User: What chemical problem does this site on the coenzyme Q-binding protein COQ10 START domain-containing protein, from a Deltaproteobacteria bacterium, pose for a nanobody?

The target is: MRLFTFILSFIIIQNITYGGELMSPIDTGFDIKSVLPLLNKGELGFVENSKVRPKQVSLFSLIEAKPDKVWEVLTDYEHYPEIFPSVLECKVAKMEGDTTFVDYKLDAVLYSIKYRLKHRHIPDKSIEISVVSGDLKSGEYRYDLYPYEDKTVLIYSIKASATDTSFILKKIVKKQPTMDEAINISTAIITLNNIKDAVKKRAKDNK

The starting nanobody is: EVQLVESGGGVVQPGGSLRLSCVASRITVSLSLIAWYRQTPGNQRDWLATIFGGSFREYADSVKGRFTVSRDNAKNTVYLQMNSLRPEDTALYYCRDVLTAYWGQGTLVTVSS

Here is the predicted structure of the unmutated complex.
């Protein structure tokens, strides 16, 4: 009861201008240490202040594990269907230096979509993700890991339109374009919760 | 694990009303995109209604004006109020979190005289 109801989503909309490309919030001079008391209570988020869509959404969450344990979950692509329920299939297609190309099959409610994403890794620090091909036409995503004591502040950023992922989402955004940001906030919450659950499960299994 | 439990189905005469419930666990319905669907034997599931956030509510043309989606955040429950029911509304009704891969078990609605 208390554990699940304490996944509180504190969505703080800040007027931040990035100039149209996906940026790590860490690189903007954001003082993560000043918000740590709030992260003990829930997630923090912000939305890019821009007239150009799609707008970047970033969500901060505190994970009860060191960065290397979080990294193991984030990069375990072949097991993504066990971590993220909407991922039906996930397969490493090729690896080139610090970059891994991964093929996804995603549940789009009454059908599925397939696409390839490129993942550029800085171990234990960041993953930059962009669309290569398939049913998604564009999109940029990233994870940033910030160590804090025995824990990790995980930051998930989305700069993409949900209109390519399902007809229901396309209908929502067509009716009200600002829902793109709301959908992306909801997606980020779900993603971070799945990662937290996977990290916790692996910690339990290693005992 | 996430679970969605539908209830409130039953047998009703044409012109009658029913309220379906979708009780969620491990997700917070106020932060979720929840949609209702129905299915008749041998057919694909049809989208009926979507609820998201404070004000987003959308309906399929076939049910607009007769069906209303709503939410009780304290009970973590989404409702589908069905009014002016017709025999063609007879189906198995499902709720789903659109952003995740979780279906409920469904609840049967039968509209017959």
């Amino acid at each position: 009861m208390r554990l699940f109801t304490f996944i509180l989503s504190f969505i703080i909309i800040q007027n931040i201008t990035y100039g149209g490309e996906l940026m790590s919030p860490i690189d903007t001079g954001f003082d993560i240490k000043s918000v740590l008391p709030l992260l003990n209570k829930g997630e923090l988020g912000f939305v890019e202040n821009s007239k150009v869509r799609p707008k970047q959404v970033s969500l901060f969450s505190l994970i009860e594990a060191k960065p290397d344990k979080v990294w193991e979950v984030l990069t375990d692509y072949e097991h993504y269907p066990e971590i993220f329920p909407s991922v039906l299939e996930c397969k490493v297609a090729k690896m080139e230096g610090d970059t891994t190309f991964v093929d996804y099959k995603l549940d789009a409610v009454l059908y599925s979509i397939k696409y390839r994403l490129k993942h550029r890794h800085i171990p234990d620090k960041s993953i930059e993700i962009s669309v290569v091909s398939g049913d998604l036409k564009s999109g940029e995503y990233r994870y940033d890991l910030y160590p804090y004591e025995d824990k990790t502040v995980l930051i998930y950023s989305i700069k993409a339109s949900a209109t390519d992922t399902s007809f229901i989402l396309k209908k929502i955004v067509k009716k009200q374009p600002t829902m793109d940001e709301a959908i992306n906030i909801s997606t980020a919450i779900i993603t971070l919760n799945n990662i937290k659950d996977a990290v916790k499960k692996r910690a339990k299994d290693n005992k | 694990e996430v679970q969605l439990v539908e209830s409130g189905g039953g047998v009703v005469q044409p012109g009658g009303s029913l309220r379906l419930s979708c009780v969620a666990s491990r997700i917070t319905v106020s932060l979720s995109l929840i949609a209702w669907y129905r299915q008749t034997p041998g057919n694909q599931r049809d989208w009926l209604a979507t609820i998201f956030g404070g004000s987003f509510r959308e309906y399929a043309d076939s049910v607009k004006g007769r069906f209303t989606v709503s939410r009780d955040n304290a009970k973590n429950t989404v409702y589908l109020q069905m009014n002016s029911l017709r025999p063609e509304d007879t189906a198995l009704y499902y709720c789903r979190d659109v952003l995740t891969a979780y279906w409920g078990q469904g609840t049967l609605v039968t509209v017959s005289s």

Model: The site is a largely hydrophobic helical surface with neighbouring loops, bordered by lysines and an aspartate. A binder must cover the greasy parts while accommodating those charges. All structures and binding changes here are computed, not measured. Numbering runs sequentially along each chain, without an antibody scheme.

User: The first round changes the nanobody by F56V in CDR2 and T100R in CDR3. F56 lies against target I172, K175 and M179, and T100 against I190. Does predicted binding rise?

Model: Yes, it rises, making this the current lead. V56 keeps I172 and M179 but leaves K175, while R100 still meets I190. Binder S55 gains a hydrogen bond to target Q176, and binder L99 loses its backbone bond to S86. Neither change can be credited alone.

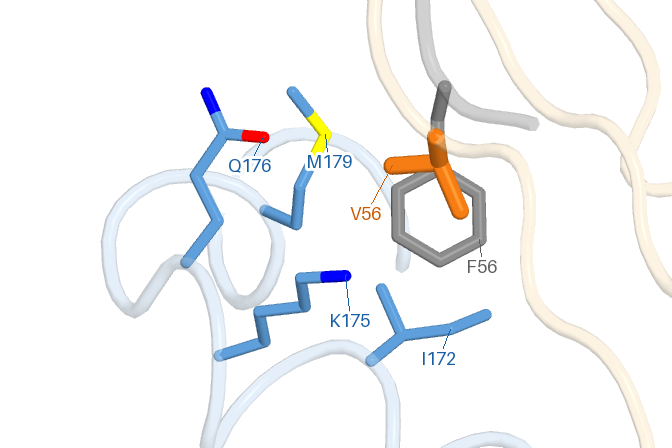
F56V is shown near target I172, K175, Q176 and M179, with the old side chain gray, the new one orange and target residues blue. Only one of the repeated predictions is pictured each time, with dashes for its possible hydrogen bonds; some don't hold up in repeat predictions, and the text doesn't count them.

User: In CDR2, F52 rests on target M179 and A182, and S55 bonds to Q176. Do F52M and S55Q make the modelled binder stickier?

Model: No, far less sticky, so the lead stands. No reliable binding arrangement emerges. Flexible methionine may replace the flat ring poorly, or glutamine may be too long for serine's hydrogen bond.

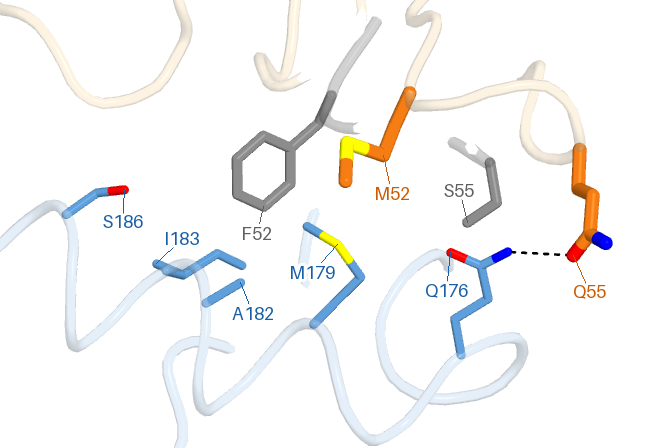
F52M and S55Q are shown with target Q176, M179, A182, I183 and S186.

User: R96 in CDR3 forms a salt bridge with target D107 and touches V109. After R96H, does predicted binding go down?

Model: No, it goes up greatly, and H96 joins the lead. Histidine keeps V109 and gives up the salt bridge. The contacts do not explain the gain, but that bridge appears dispensable in this design.

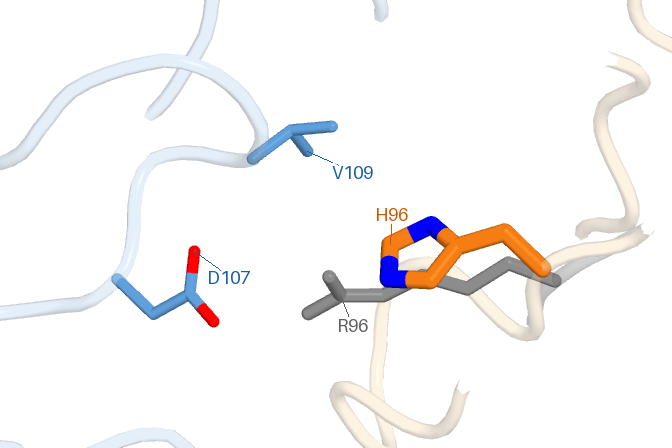
R96H is shown beside target D107 and V109.

User: F52 now covers target M179, A182 and I183, and H96 touches V109. How is predicted binding affected by F52V with H96V?

Model: Negatively, and both are dropped. V96 still touches V109, but V52 meets I172 in place of the ring's partners, and binder S55 loses its bond to Q176. Valine may be too small to cover that hydrophobic patch, though H96V could also contribute.

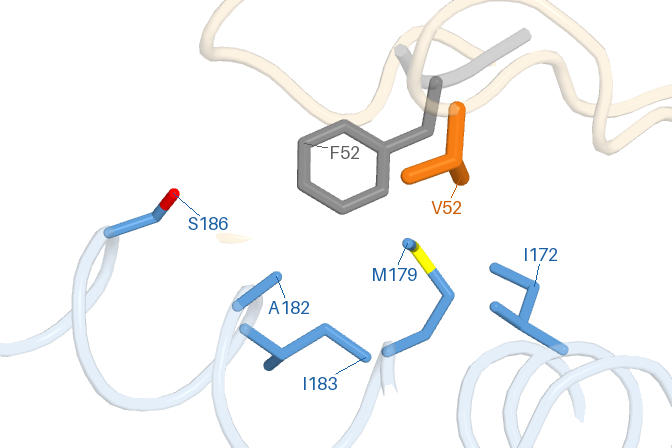
F52V is shown with target I172, M179, A182, I183 and S186.

User: Next come V56F and R57I in CDR2. V56 touches target I172 and M179, while R57 has no consistent partner. Is binding predicted to rise?

Model: Yes, it rises, and both enter the lead. The restored ring reaches K175 again, while I57 has no consistent partner either. Broader coverage may help, as may removing a positive charge near the target's lysines. Each residue at 56 has now appeared in an improvement, so its preference remains unsettled.

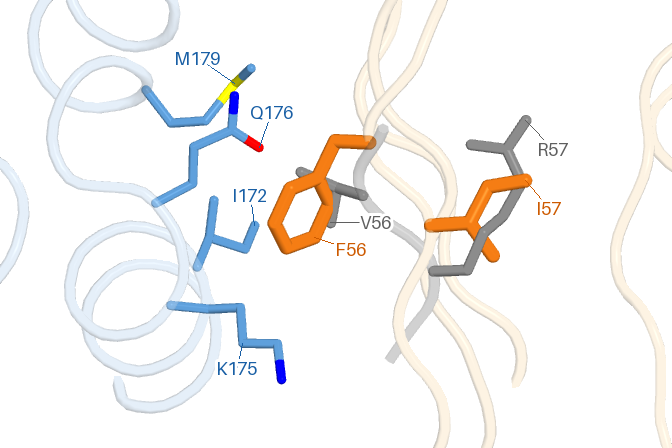
V56F and R57I are shown with target I172, K175, Q176 and M179.

User: E58 in CDR2 leans on target K175, and H96 on V109. Do E58D and H96R make the binder stickier in the model?

Model: Yes, stickier, and this becomes the current lead. D58 forms salt bridges with both K171 and K175, and R96 regains its bridge to D107. The shorter acid may sit better between the lysines. Since arginine alone fared much worse than histidine earlier, D58 is a plausible source of the gain, but it is not tested separately.

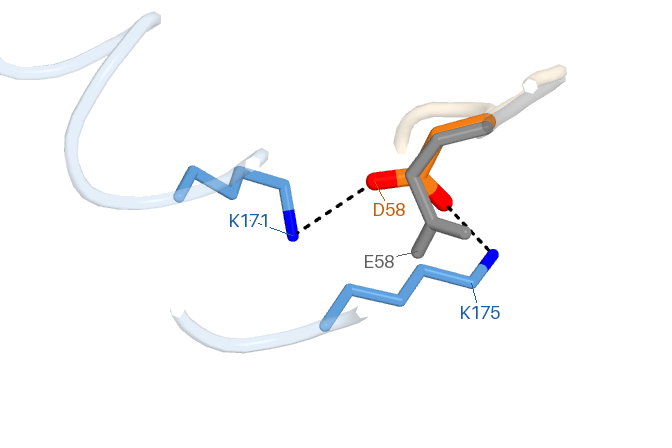
E58D is shown beside target K171 and K175.

User: D58 pairs with those lysines, and A101 in CDR3 sits against target S86 and D107. With D58R and A101M, does predicted binding fall?

Model: Yes, sharply, and both are discarded. The model cannot place the binder with confidence. Arginine probably repels the lysines that aspartate attracted, and methionine may crowd alanine's spot.

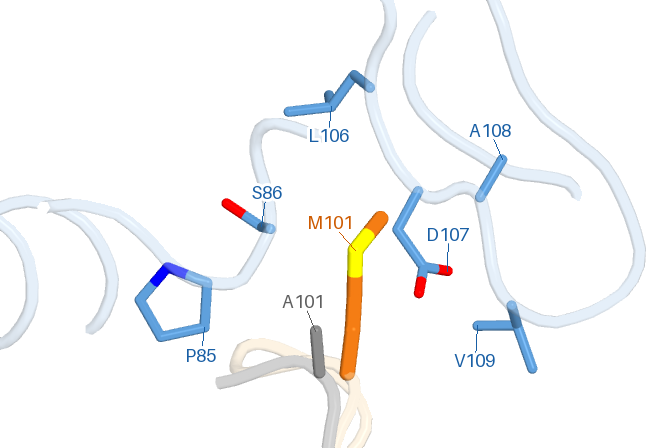
A101M, laid onto the earlier design's pose, is shown with target P85, S86, L106, D107, A108 and V109.

User: V98 in CDR3 contacts target I168. What does V98S do to predicted binding?

Model: It weakens it greatly, so valine stays. Serine only grazes V109 and I168, although binder Y37 picks up I168. This lone change suggests that a small polar group cannot replace valine's snug hydrophobic contact.

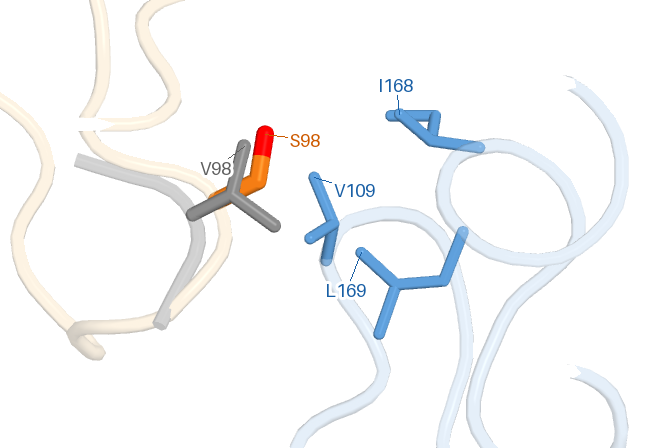
V98S is shown with target V109, I168 and L169.

User: Take F52D and D58I, where F52 covers target M179, A182 and I183, and D58 bridges K171 and K175. Does computed binding rise?

Model: No, it falls steeply, with no dependable pose, and the lead holds. The pair puts a charge against a greasy patch and a greasy group against charges. Either mismatch could be responsible.

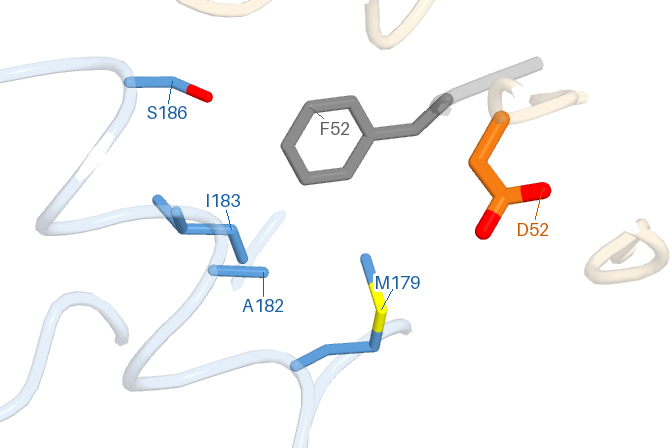
F52D is shown with target M179, A182, I183 and S186.

User: In CDR3, A101 touches target S86 and D107, and Y102 rests on P85. Are A101Y and Y102W expected to make the binder stickier?

Model: No, much less sticky, and neither is kept. Y101 retains its partners and adds a hydrogen bond to the D107 backbone, but W102 scarcely reaches P85. Binder R96 loses its salt bridge, and framework Y37 and W103 lose target L110. The larger rings may displace neighbouring contacts.

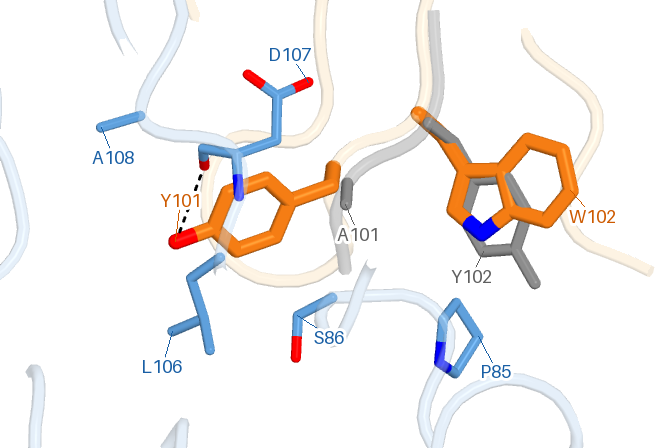
A101Y and Y102W are shown with target P85, S86, L106, D107 and A108.

User: L33 in CDR1 meets target I172, and F52 meets M179, A182 and I183. After L33P and F52Y, does predicted binding drop?

Model: Yes, it drops a long way, and the lead is unchanged. No trustworthy complex is found. Proline may distort the binder's backbone, or tyrosine's hydroxyl may suit the hydrophobic patch badly.

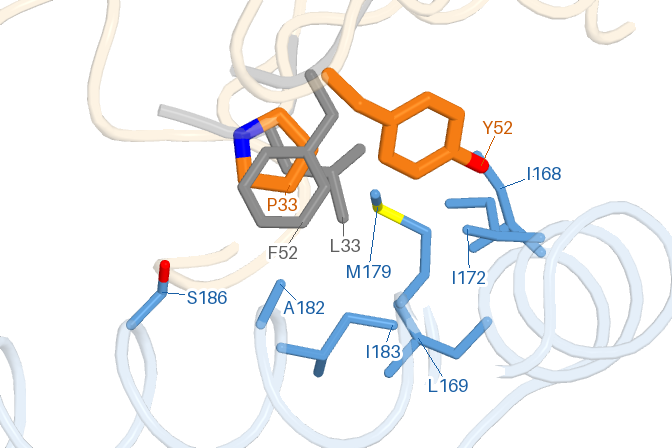
F52Y and L33P, laid onto the earlier design's pose, are shown with target I168, L169, I172, M179, A182, I183 and S186.

User: A35 in CDR1 only brushes target I168, and R100 lies on I190. How does modelled binding respond to A35Y and R100Y?

Model: Very negatively, so both are set aside. Y35 reaches V109 and I168, and Y100 keeps I190. Despite other new contacts, binder V98 loses I168 and binder L99 loses L169. The added bulk may push CDR3 off the helix.

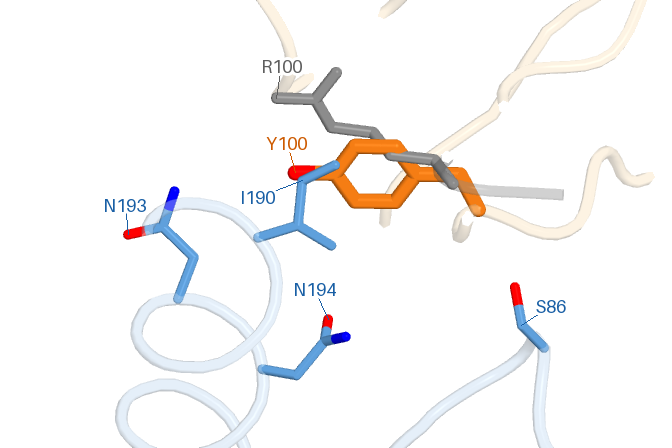
R100Y is shown with target S86, I190, N193 and N194.

User: R96 bridges target D107 and touches V109, while L99 in CDR3 contacts L169, S186 and I190. Do R96K and L99Q raise predicted binding?

Model: No, they lower it greatly and are not kept. K96 loses the bridge and hardly meets V109. Q99 keeps I190 and hydrogen-bonds to S186, T187 and the I183 backbone, but leaves L169. Those bonds may not repay the cost of burying a polar group, though lysine may share the blame.

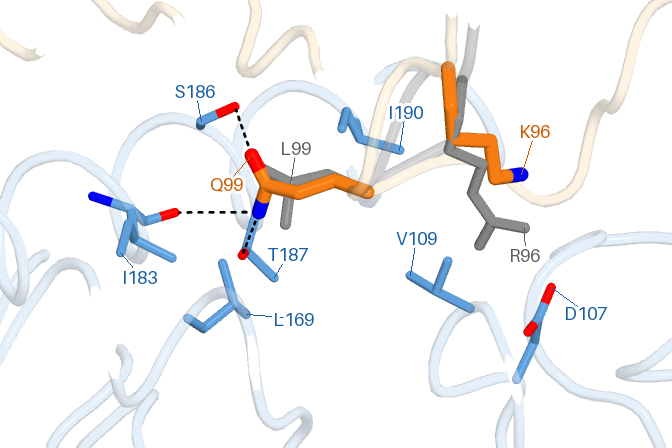
L99Q and R96K are shown with target D107, V109, L169, I183, S186, T187 and I190.

User: R26 in CDR1 has no regular target partner, and V98 touches I168. Do R26Y and V98M give a stickier binder in the prediction?

Model: No, a far less sticky one, so the lead stays. Y26 just skims target L3. M98 spreads over I168, L169 and I172, while binder L99 loses L169. Together with the serine result, this suggests that position 98 needs compactness as well as hydrophobicity, although R26Y clouds the comparison.

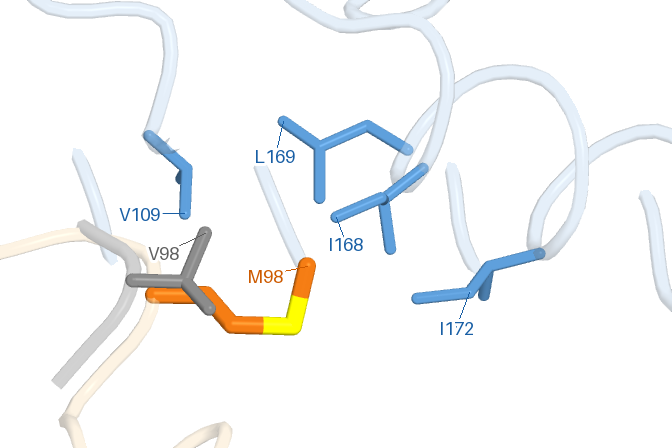
V98M is shown with target V109, I168, L169 and I172.

User: A35 lightly touches target I168, and F52 covers M179, A182 and I183. With A35V and F52R, does computed binding go down?

Model: Yes, drastically, and both are rejected. The model gives no credible pose. Arginine probably brings an unpaired charge to the hydrophobic patch, and valine may crowd position 35.

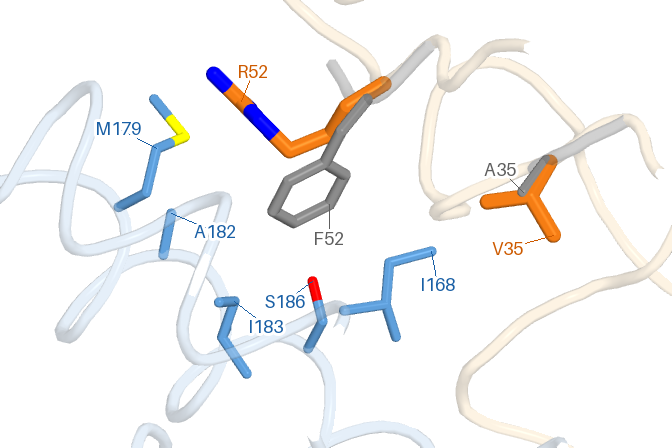
F52R and A35V, laid onto the earlier design's pose, are shown with target I168, M179, A182, I183 and S186.

User: Which design is best overall?

Model: The lead from round six, which is predicted to bind far better than the start and has a confidently modelled interface. Its net changes are R57I, E58D and T100R.

Its sequence is: EVQLVESGGGVVQPGGSLRLSCVASRITVSLSLIAWYRQTPGNQRDWLATIFGGSFIDYADSVKGRFTVSRDNAKNTVYLQMNSLRPEDTALYYCRDVLRAYWGQGTLVTVSS

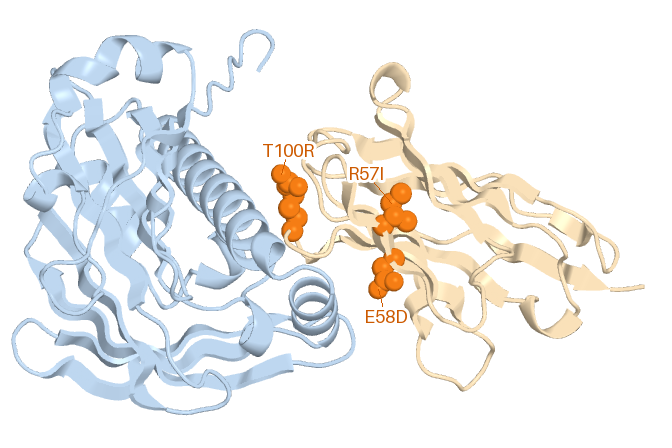
The final complex is shown with the target pale blue, the binder pale orange and side chains that differ from the start as orange spheres.

User: What does this target want from a binder?

Model: The predictions favor hydrophobic side chains of the right size along its helical surface. Compact V98 on target I168 has the most direct support. Binder F52 covers M179, A182 and I183, and every replacement fares worse, though always alongside another change. Binder L99 spans L169 and I190, L33 and F56 cover I172, and framework Y37 and W103 meet V109 and L110.

At the edges, the predictions favor a short acid at binder position 58, facing target K171 and K175. Position 96 accommodates histidine or arginine, so its bridge to D107 appears optional. They argue against polar or charged groups at 52, 98 and 99, against losing the acid at 58, and against added bulk at 35 and 101, even where it brings new contacts.